Edits to a nanobody modelled against an actinomycete MerR regulatory protein

The starting design is a 113-residue nanobody (VHH) set against a MerR regulatory protein from Actinomycetes, possibly a single domain of it. Structures and changes in binding alike come from computation, and none is measured.

Target sequence: MGEGTGEVGGRTMQIGEVAERVGLSLRSIRHYDDVGLVPPSARSEGGFRLYTEDDVERLRRVKHIVPLGFSLEETSRMLELLESGAVGDDPAVLDGFLERARRGRETLARKLAQADELLAELEGLAH

Starting nanobody: EVQLVESGGGVVQPGGSLRLSCVASRINFRDLVFAWYRQTPGNQRDWLATITDDGSTTYADSVKGRFTVSRDNAKNTVYLQMNSLRPEDTALYYCRDADYDYWGQGTLVTVSS

Predicted structure:
């Protein structure tokens, strides 16, 4: 009999293949299931997470969105709109997402600059 | 490359015990989920037990109370302790890396008088 506890059309893959394809750690992918952001489409008889190609695409988007500082609710909402094609239907919604993403990028840039400062200090001490 | 090597199989009388070992050649062993399966000729592999990265376990009803799965992260090893063995437990036993879907070659357990 097939794997999984529900009906899943098409090919499924286990979390290790997903991790390699998306470039996320096993821990991150499990976390996104635990918090309800990207649950697997099915589970095998042994309880293993089973993912479809659509699940992989959702994880790719999460990989881009979450580091910009979006909350779980914001990330979930953005995924919904992107998947439905509706994000462009309301310019105010798209502008809001863009502004939020730009602020997130600025925060990451500041963190990078702080890391560069530490590296410069440590390299100076090595001389 | 990932490899799983099972050992500890053999011939045992009904009511006896065996402990199977599965040694994994994998750097991130402690993050992985492992499972044990068994197979008789002409049949599909049957799931027996799962052990998660945090040590939680689940069992198939057919072996619950008789088999115990455990792990030793320092030795990269998963164990299956099999007690109160019955003739119907005779099978080829496999270890599986449930995260990356790698299988071992299997170790044979024969339960007979």
């Amino acid at each position: 009999m097939g794997e999984g506890t529900g009906e899943v059309g098409g090919r499924t893959m286990q979390i290790g293949e997903v991790a390699e394809r998306v470039g996320l750690s096993l821990r991150s992918i499990r976390h996104y299931d635990d918090v309800g952001l990207v649950p697997p489409s099915a589970r095998s008889e042994g309880g293993f997470r089973l993912y479809t190609e659509d699940d992989v695409e959702r994880l790719r988007r999460v990989k881009h969105i979450v580091p910009l500082g979006f909350s779980l609710e914001e990330t979930s909402r953005m995924l919904e709109l992107l998947e439905s094609g509706a994000v462009g239907d309301d310019p105010a919604v798209l502008d809001g997402f863009l502004e939020r993403a730009r602020r997130g990028r600025e925060t990451l840039a500041r963190k990078l600059a702080q890391a560069d400062e530490l590296l410069a200090e440590l390299e100076g001490l090595a001389h | 490359e990932v490899q799983l090597v099972e050992s500890g199989g053999g011939v045992v009388q009904p009511g006896g015990s065996l402990r199977l070992s599965c040694v994994a050649s994998r750097i991130n062993f402690r993050d992985l989920v492992f499972a044990w399966y068994r197979q008789t000729p002409g049949n599909q592999r049957d799931w027996l037990a799962t052990i998660t990265d945090d040590g939680s376990t689940t069992y198939a009803d057919s072996v619950k109370g008789r088999f115990t799965v455990s792990r030793d992260n320092a030795k990269n090893t998963v164990y299956l302790q099999m007690n109160s063995l019955r003739p119907e437990d005779t099978a080829l036993y496999y270890c599986r890396d449930a995260d990356y879907d790698y299988w071992g070659q299997g170790t044979l357990v024969t339960v007979s008088s």

Residues are numbered sequentially along each chain, not by an antibody scheme, and belong to the nanobody unless marked as the target's. A35, Y37, T50, R96 and A98 surround target F48, a strand residue, while framework W47 rests on the target's E45–G46 loop. CDR3 runs past target Q14 to the helical residues I15, G16 and L26. D53 and D99 form salt bridges with target R30, which also hydrogen-bonds to the backbone of D31. Each design is made from, and compared with, the best so far, called the reference.

1. T58S+Y100S. T58 in CDR2 grazes target G46, and Y100 in CDR3 lies against target G16 and L26. Computed binding goes down sharply, with no reliable pose. Losing the aromatic cover over the helices is a plausible cause, though the edits are not separated.

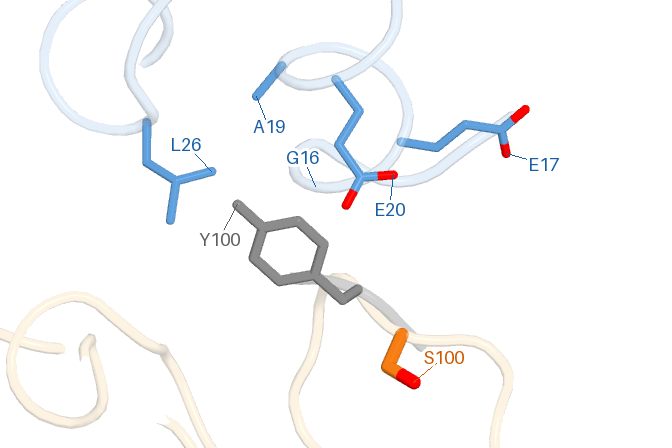
Y100S laid onto the earlier pose near target G16, E17, E20 and L26, with the old side chain gray, the new one orange and target residues blue. Throughout, dashed lines are the polar contacts of just the one model drawn; the text counts only contacts that most of the models share.

2. V33D+D53Q. V33 in CDR1 only brushes target R30, with which D53 in CDR2 forms a salt bridge. The design comes out ahead in the prediction and becomes the reference. D33 takes over the salt bridge and Q53 lies against the arginine, suggesting that this pairing offers both a countercharge and useful packing.

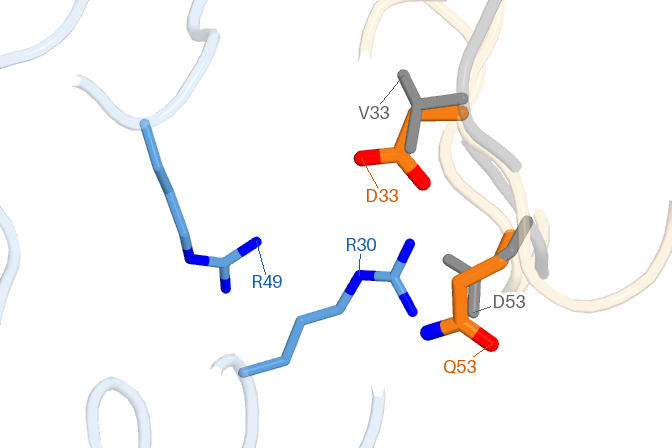
D53Q and V33D with target R30 and R49.

3. Q53Y+D97V+A98D. Q53 rests on target R30. In CDR3, D97 has no lasting contact, while A98 touches target F48 and hydrogen-bonds through its backbone to target Q14. Computed binding goes up, and all three edits are carried forward. Y53 stays on the arginine, and D98 on the phenylalanine, while D98 and the V97 backbone hydrogen-bond to target Q14. D99 leaves target I15 and R30 for a backbone bond with target E17, Y100 gains target E17 and E20, and D101 loosens from target Q14. The gain may reflect this reseating of CDR3 as a whole.

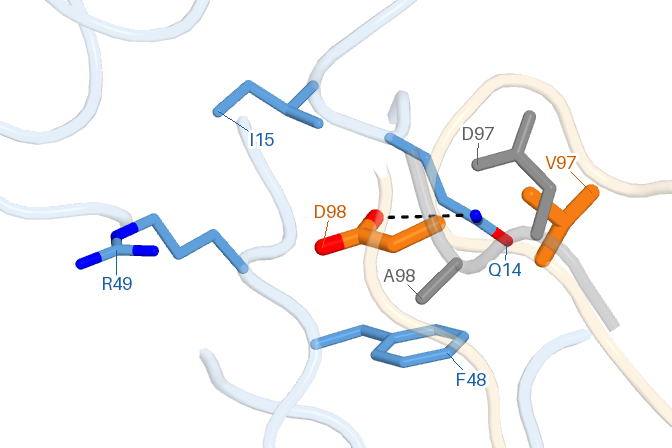
A98D and D97V with target Q14, I15, F48 and R49.

4. F34L+T50I+D101Q. F34 in CDR1 skims target F48, T50 in CDR2 hydrogen-bonds to the backbone of target G46, and D101 lightly touches target M1 and Q14. This design falls behind in the prediction. Q101 gains hydrogen bonds to target T12, and the backbone bond to target G16 passes from D99 to D98. I50 packs against target F48 but lacks threonine's hydroxyl, and the lost bond may outweigh the gains.

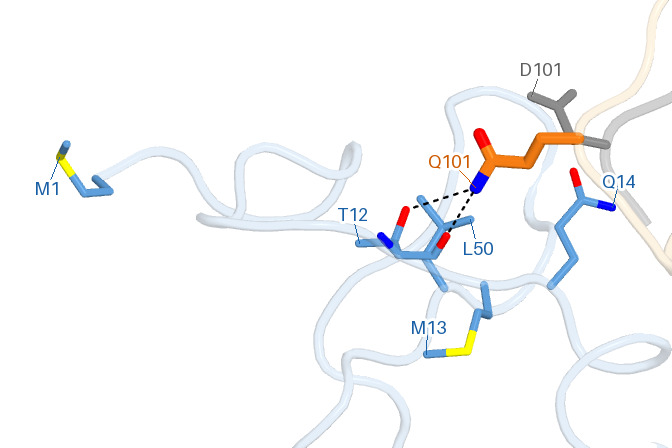
D101Q with target M1, T12, M13, Q14 and L50.

5. D33L+F34L+T50Y. D33 pairs with target R30, F34 is at the edge of target F48, and T50 bonds to target G46. Computed binding goes far down, and the model finds no convincing placement. Removing a countercharge while putting a bulky ring in place of a small polar anchor could both contribute.

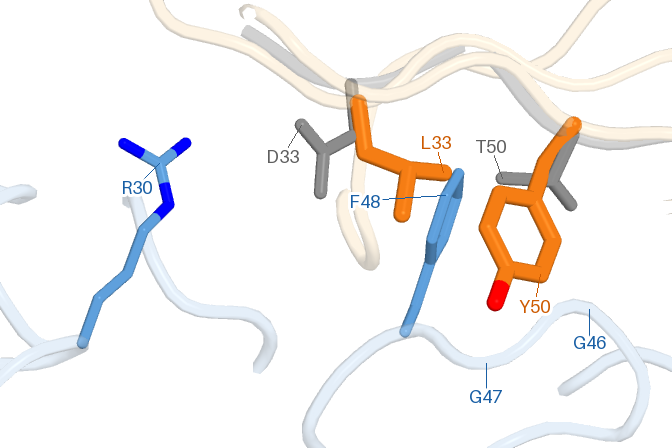
T50Y and D33L laid onto the earlier pose near target R30, G46, G47 and F48.

6. R30E+D99Y. The nanobody's own R30, in CDR1, has no persistent contact, and D99 makes backbone hydrogen bonds with target G16 and E17. Computed binding is essentially unchanged, so the reference stays. E30 remains unengaged. Y99 keeps the backbone bonds, which may be what matters here, and its added contacts with target G16 and E20 bring no evident gain.

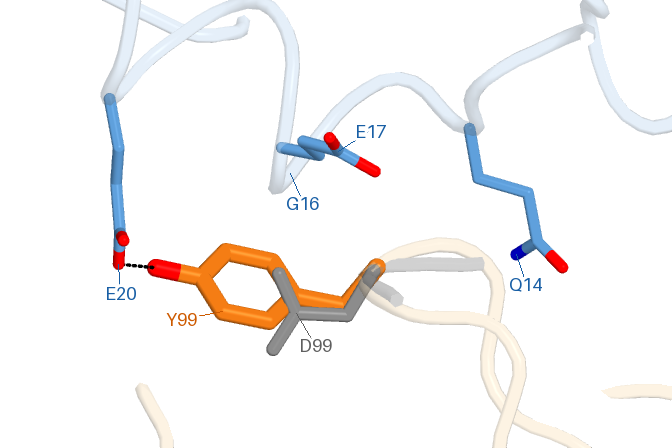
D99Y with target Q14, G16, E17 and E20.

7. D33E+D98A. D33 forms the salt bridge with target R30, while D98 hydrogen-bonds to target Q14 and touches target F48. Computed binding goes down. The pose shifts, although E33 keeps the bridge. A98 and V97 no longer bond to target Q14, D99 and Y100 release target E17, and D99 returns to target I15 and R30. This partly reverses design 3, suggesting that the aspartate helps seat CDR3.

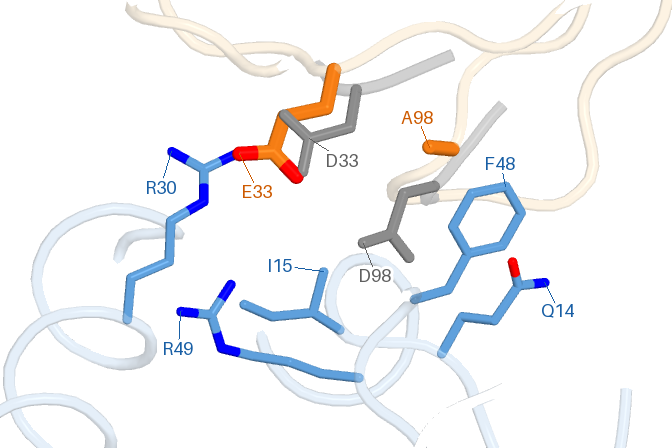
D98A and D33E with target Q14, I15, R30, F48 and R49.

8. F34M+Y53R+D101Y. F34 grazes target F48, Y53 lies on target R30, and D101 brushes target M1 and Q14. The design comes out far behind in the prediction. Y101 reaches target E3, T12, M13 and Q14, but R53 puts positive charge beside target R30 and R49. The D33 salt bridge goes, as do the bonds from D98 to target Q14 and from D99 to target E17. Charge repulsion is the likeliest cause.

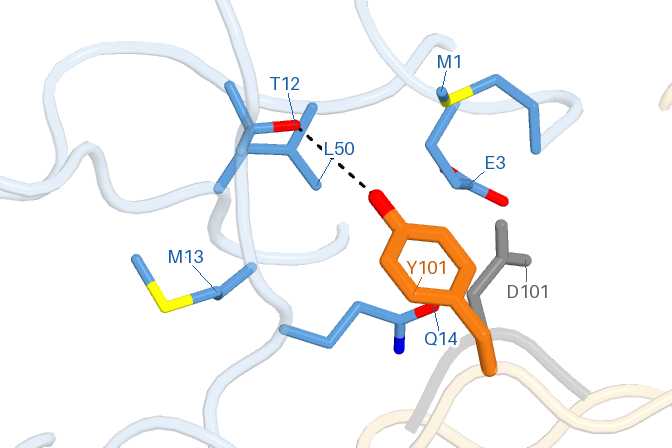
D101Y with target M1, E3, T12, M13, Q14 and L50.

9. D31E+D99Y. D31 in CDR1 forms a salt bridge with target R27 and a backbone bond to target R30, and D99 bonds to the backbone of target G16 and E17. The prediction is about level, and neither edit is kept. Both positions retain their backbone bonds, and Y99 again reaches target E20. The salt bridges from positions 31 and 33 disappear, so they are either dispensable or offset by the tyrosine.

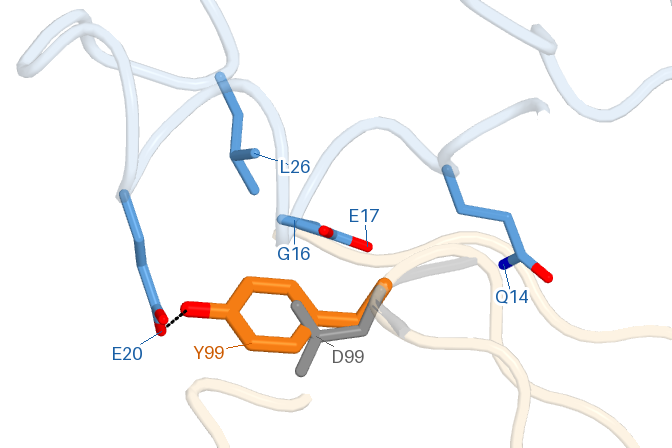
D99Y with target Q14, G16, E17, E20 and L26.

10. L32W+Y100H. L32 in CDR1 skims target L26 and R30, while Y100 covers target G16 and E17 and hydrogen-bonds to target E20. Computed binding holds steady, leaving the reference in place. H100 preserves the contacts with both glutamates, and W32 packs against target G16 and L26. Another polar ring apparently serves at position 100, at least alongside tryptophan.

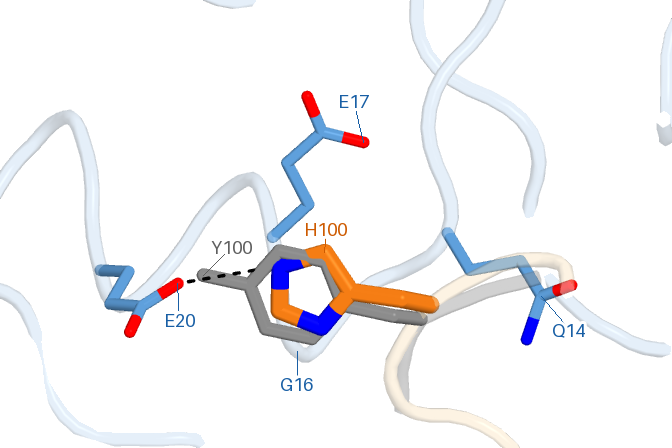
Y100H with target Q14, G16, E17 and E20.

11. N28S+Y100I. N28 in CDR1 just reaches target L26, and Y100 contacts target G16, E17 and E20. Computed binding goes down steeply, leaving no dependable pose. Isoleucine offers neither a ring nor a hydrogen-bond donor for the glutamate. With designs 1 and 10, this suggests a preference for a polar aromatic residue, though N28S may contribute.

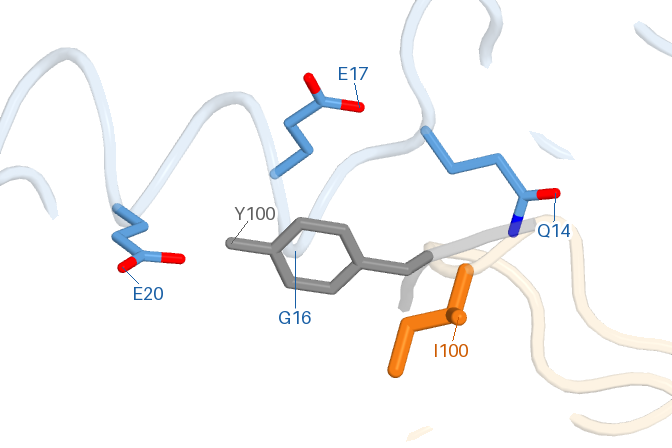
Y100I laid onto the earlier pose near target Q14, G16, E17 and E20.

12. Y53D+D98A. Y53 rests on target R30, and D98 contacts target Q14 and F48. In the prediction the design ends well behind, with its placement unresolved. Both residues occur in the starting design, so neither is intolerable in itself. Here they may weaken two supports at once, and D53 may crowd D33 with like charge.

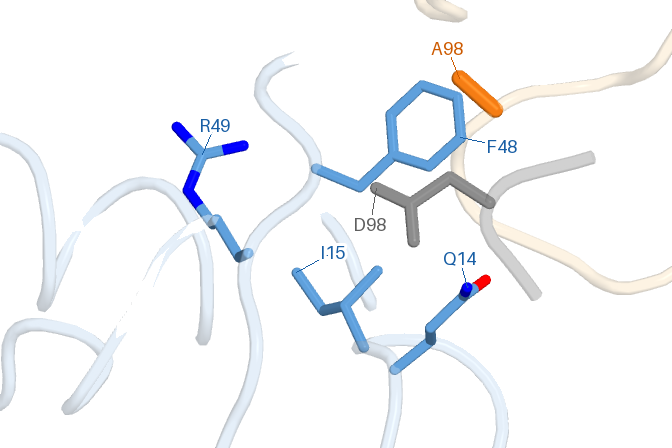
D98A with target Q14, I15, F48 and R49.

13. R30K+D98A. The nanobody's R30 makes no regular contact, whereas D98 bonds to target Q14 and touches target F48. Computed binding goes down. K30 is also unengaged, and CDR3 changes as in design 7, losing bonds to target Q14 and contacts with target E17. The repeat, alongside a conservative edit off the interface, points to D98A as the likely cause.

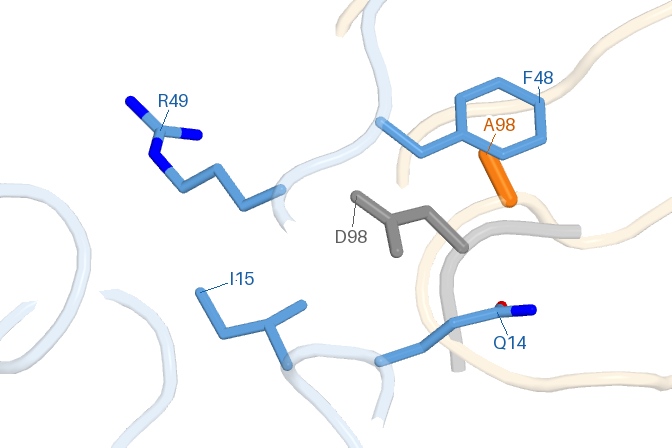
D98A with target Q14, I15, F48 and R49.

14. D33P+V97D+D98A. D33 pairs with target R30, and D98 and the V97 backbone bond to target Q14. The design lands far behind in the prediction and has no trustworthy pose. Undoing the CDR3 edits of design 3 probably hurts, and proline both removes a charge and may distort CDR1.

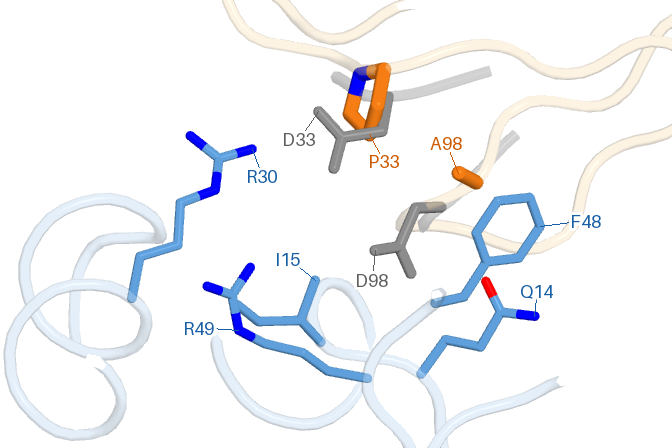
D98A and D33P with target Q14, I15, R30, F48 and R49.

15. N28I+D33Q. N28 brushes target L26, and D33 holds the salt bridge to target R30. Computed binding goes down heavily, and no clear pose emerges. Neutralizing position 33 beside an arginine may matter, but design 9 loses that bridge without evident cost, and N28I is not excluded. The contacts do not explain so large a drop.

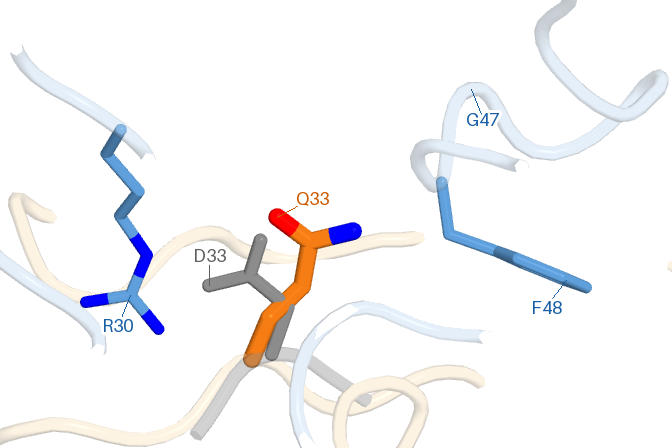
D33Q with target R30, G47 and F48.

16. L32H+D101Y. L32 lightly touches target L26 and R30, and D101 does the same at target M1 and Q14. The design comes out ahead in the prediction and replaces the reference. H32 packs against target L26, while Y101 lies on target G4, T12 and Q14 and hydrogen-bonds to target T12. D98 gains backbone bonds with target I15 and G16, and the D99 backbone bonds to target Q14. The D33 salt bridge is lost, as are the R96 and D98 bonds to target Q14. Broader packing and backbone pairing probably compensate, though neither edit can be credited alone.

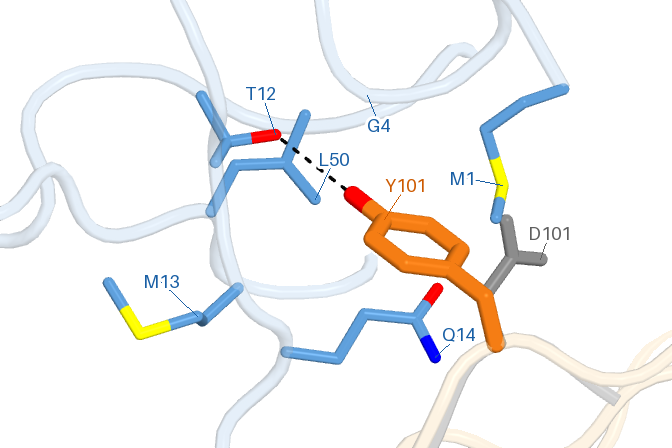
D101Y with target M1, G4, T12, M13, Q14 and L50.

17. F34G+D98P. F34 grazes target F48, and D98 packs against target I15 and F48 while bonding to the backbone of target I15 and G16. Computed binding goes far down, with no credible pose. Proline lacks a backbone NH and may disrupt that pairing, while glycine could leave a cavity in the nanobody's core.

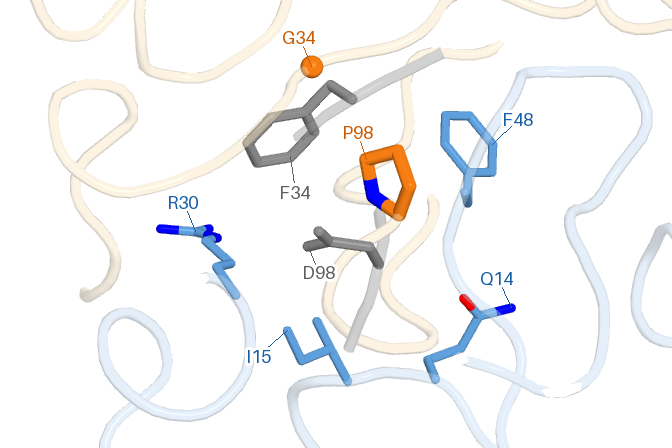
D98P and F34G with target Q14, I15, R30 and F48.

18. D33L+Y53A. D33 now rests against target F48, and Y53 against target R30. The prediction puts this design far behind, without a settled pose. Both the ring on the arginine and the nearby negative charge are removed, and either loss could be responsible.

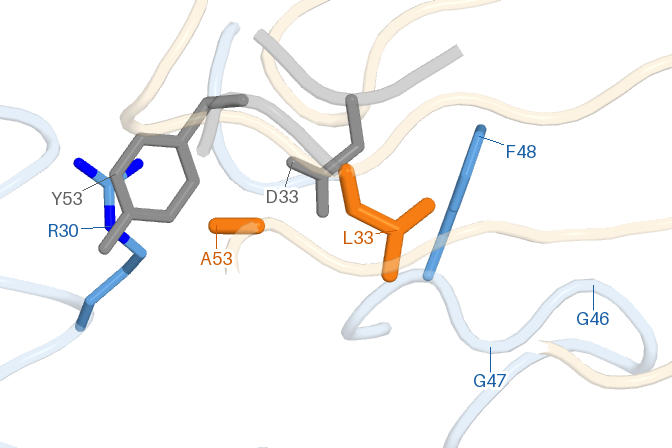
D33L and Y53A with target R30, G46, G47 and F48.

Design 16 is the best overall, with a confidently modelled interface and computed binding far above the start. It carries L32H+V33D+D53Y+D97V+A98D+D101Y.

Final nanobody: EVQLVESGGGVVQPGGSLRLSCVASRINFRDHDFAWYRQTPGNQRDWLATITYDGSTTYADSVKGRFTVSRDNAKNTVYLQMNSLRPEDTALYYCRVDDYYYWGQGTLVTVSS

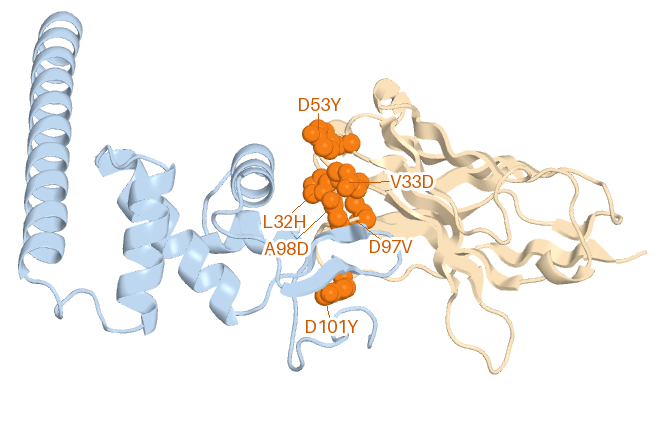
The whole final complex, with the target pale blue, the nanobody pale orange and the side chains that differ from the start as orange spheres.

The predictions favor a CDR3 whose backbone, at positions 97–99, hydrogen-bonds to target Q14–G16. Aspartate suits position 98 better than alanine, while position 99 also accepts tyrosine. Position 100 appears to need a polar ring that can bond to target E20, and tyrosine at 101, accompanied by H32 on target L26, extends the interface to target T12. Target F48 is held by D33, A35, R96 and D98, with W47 and the small hydroxyl-bearing T50 on the adjoining loop. Near target R30, the favored combination is the D31 backbone bond, tyrosine at 53 and aspartate at 33, even without a salt bridge. Since edits always come in combination, the cautions are inferences: avoid positive charge at 53, uncharged replacements for D33, serine or isoleucine at 100, proline at 98, and large or nonpolar substitutes for T50.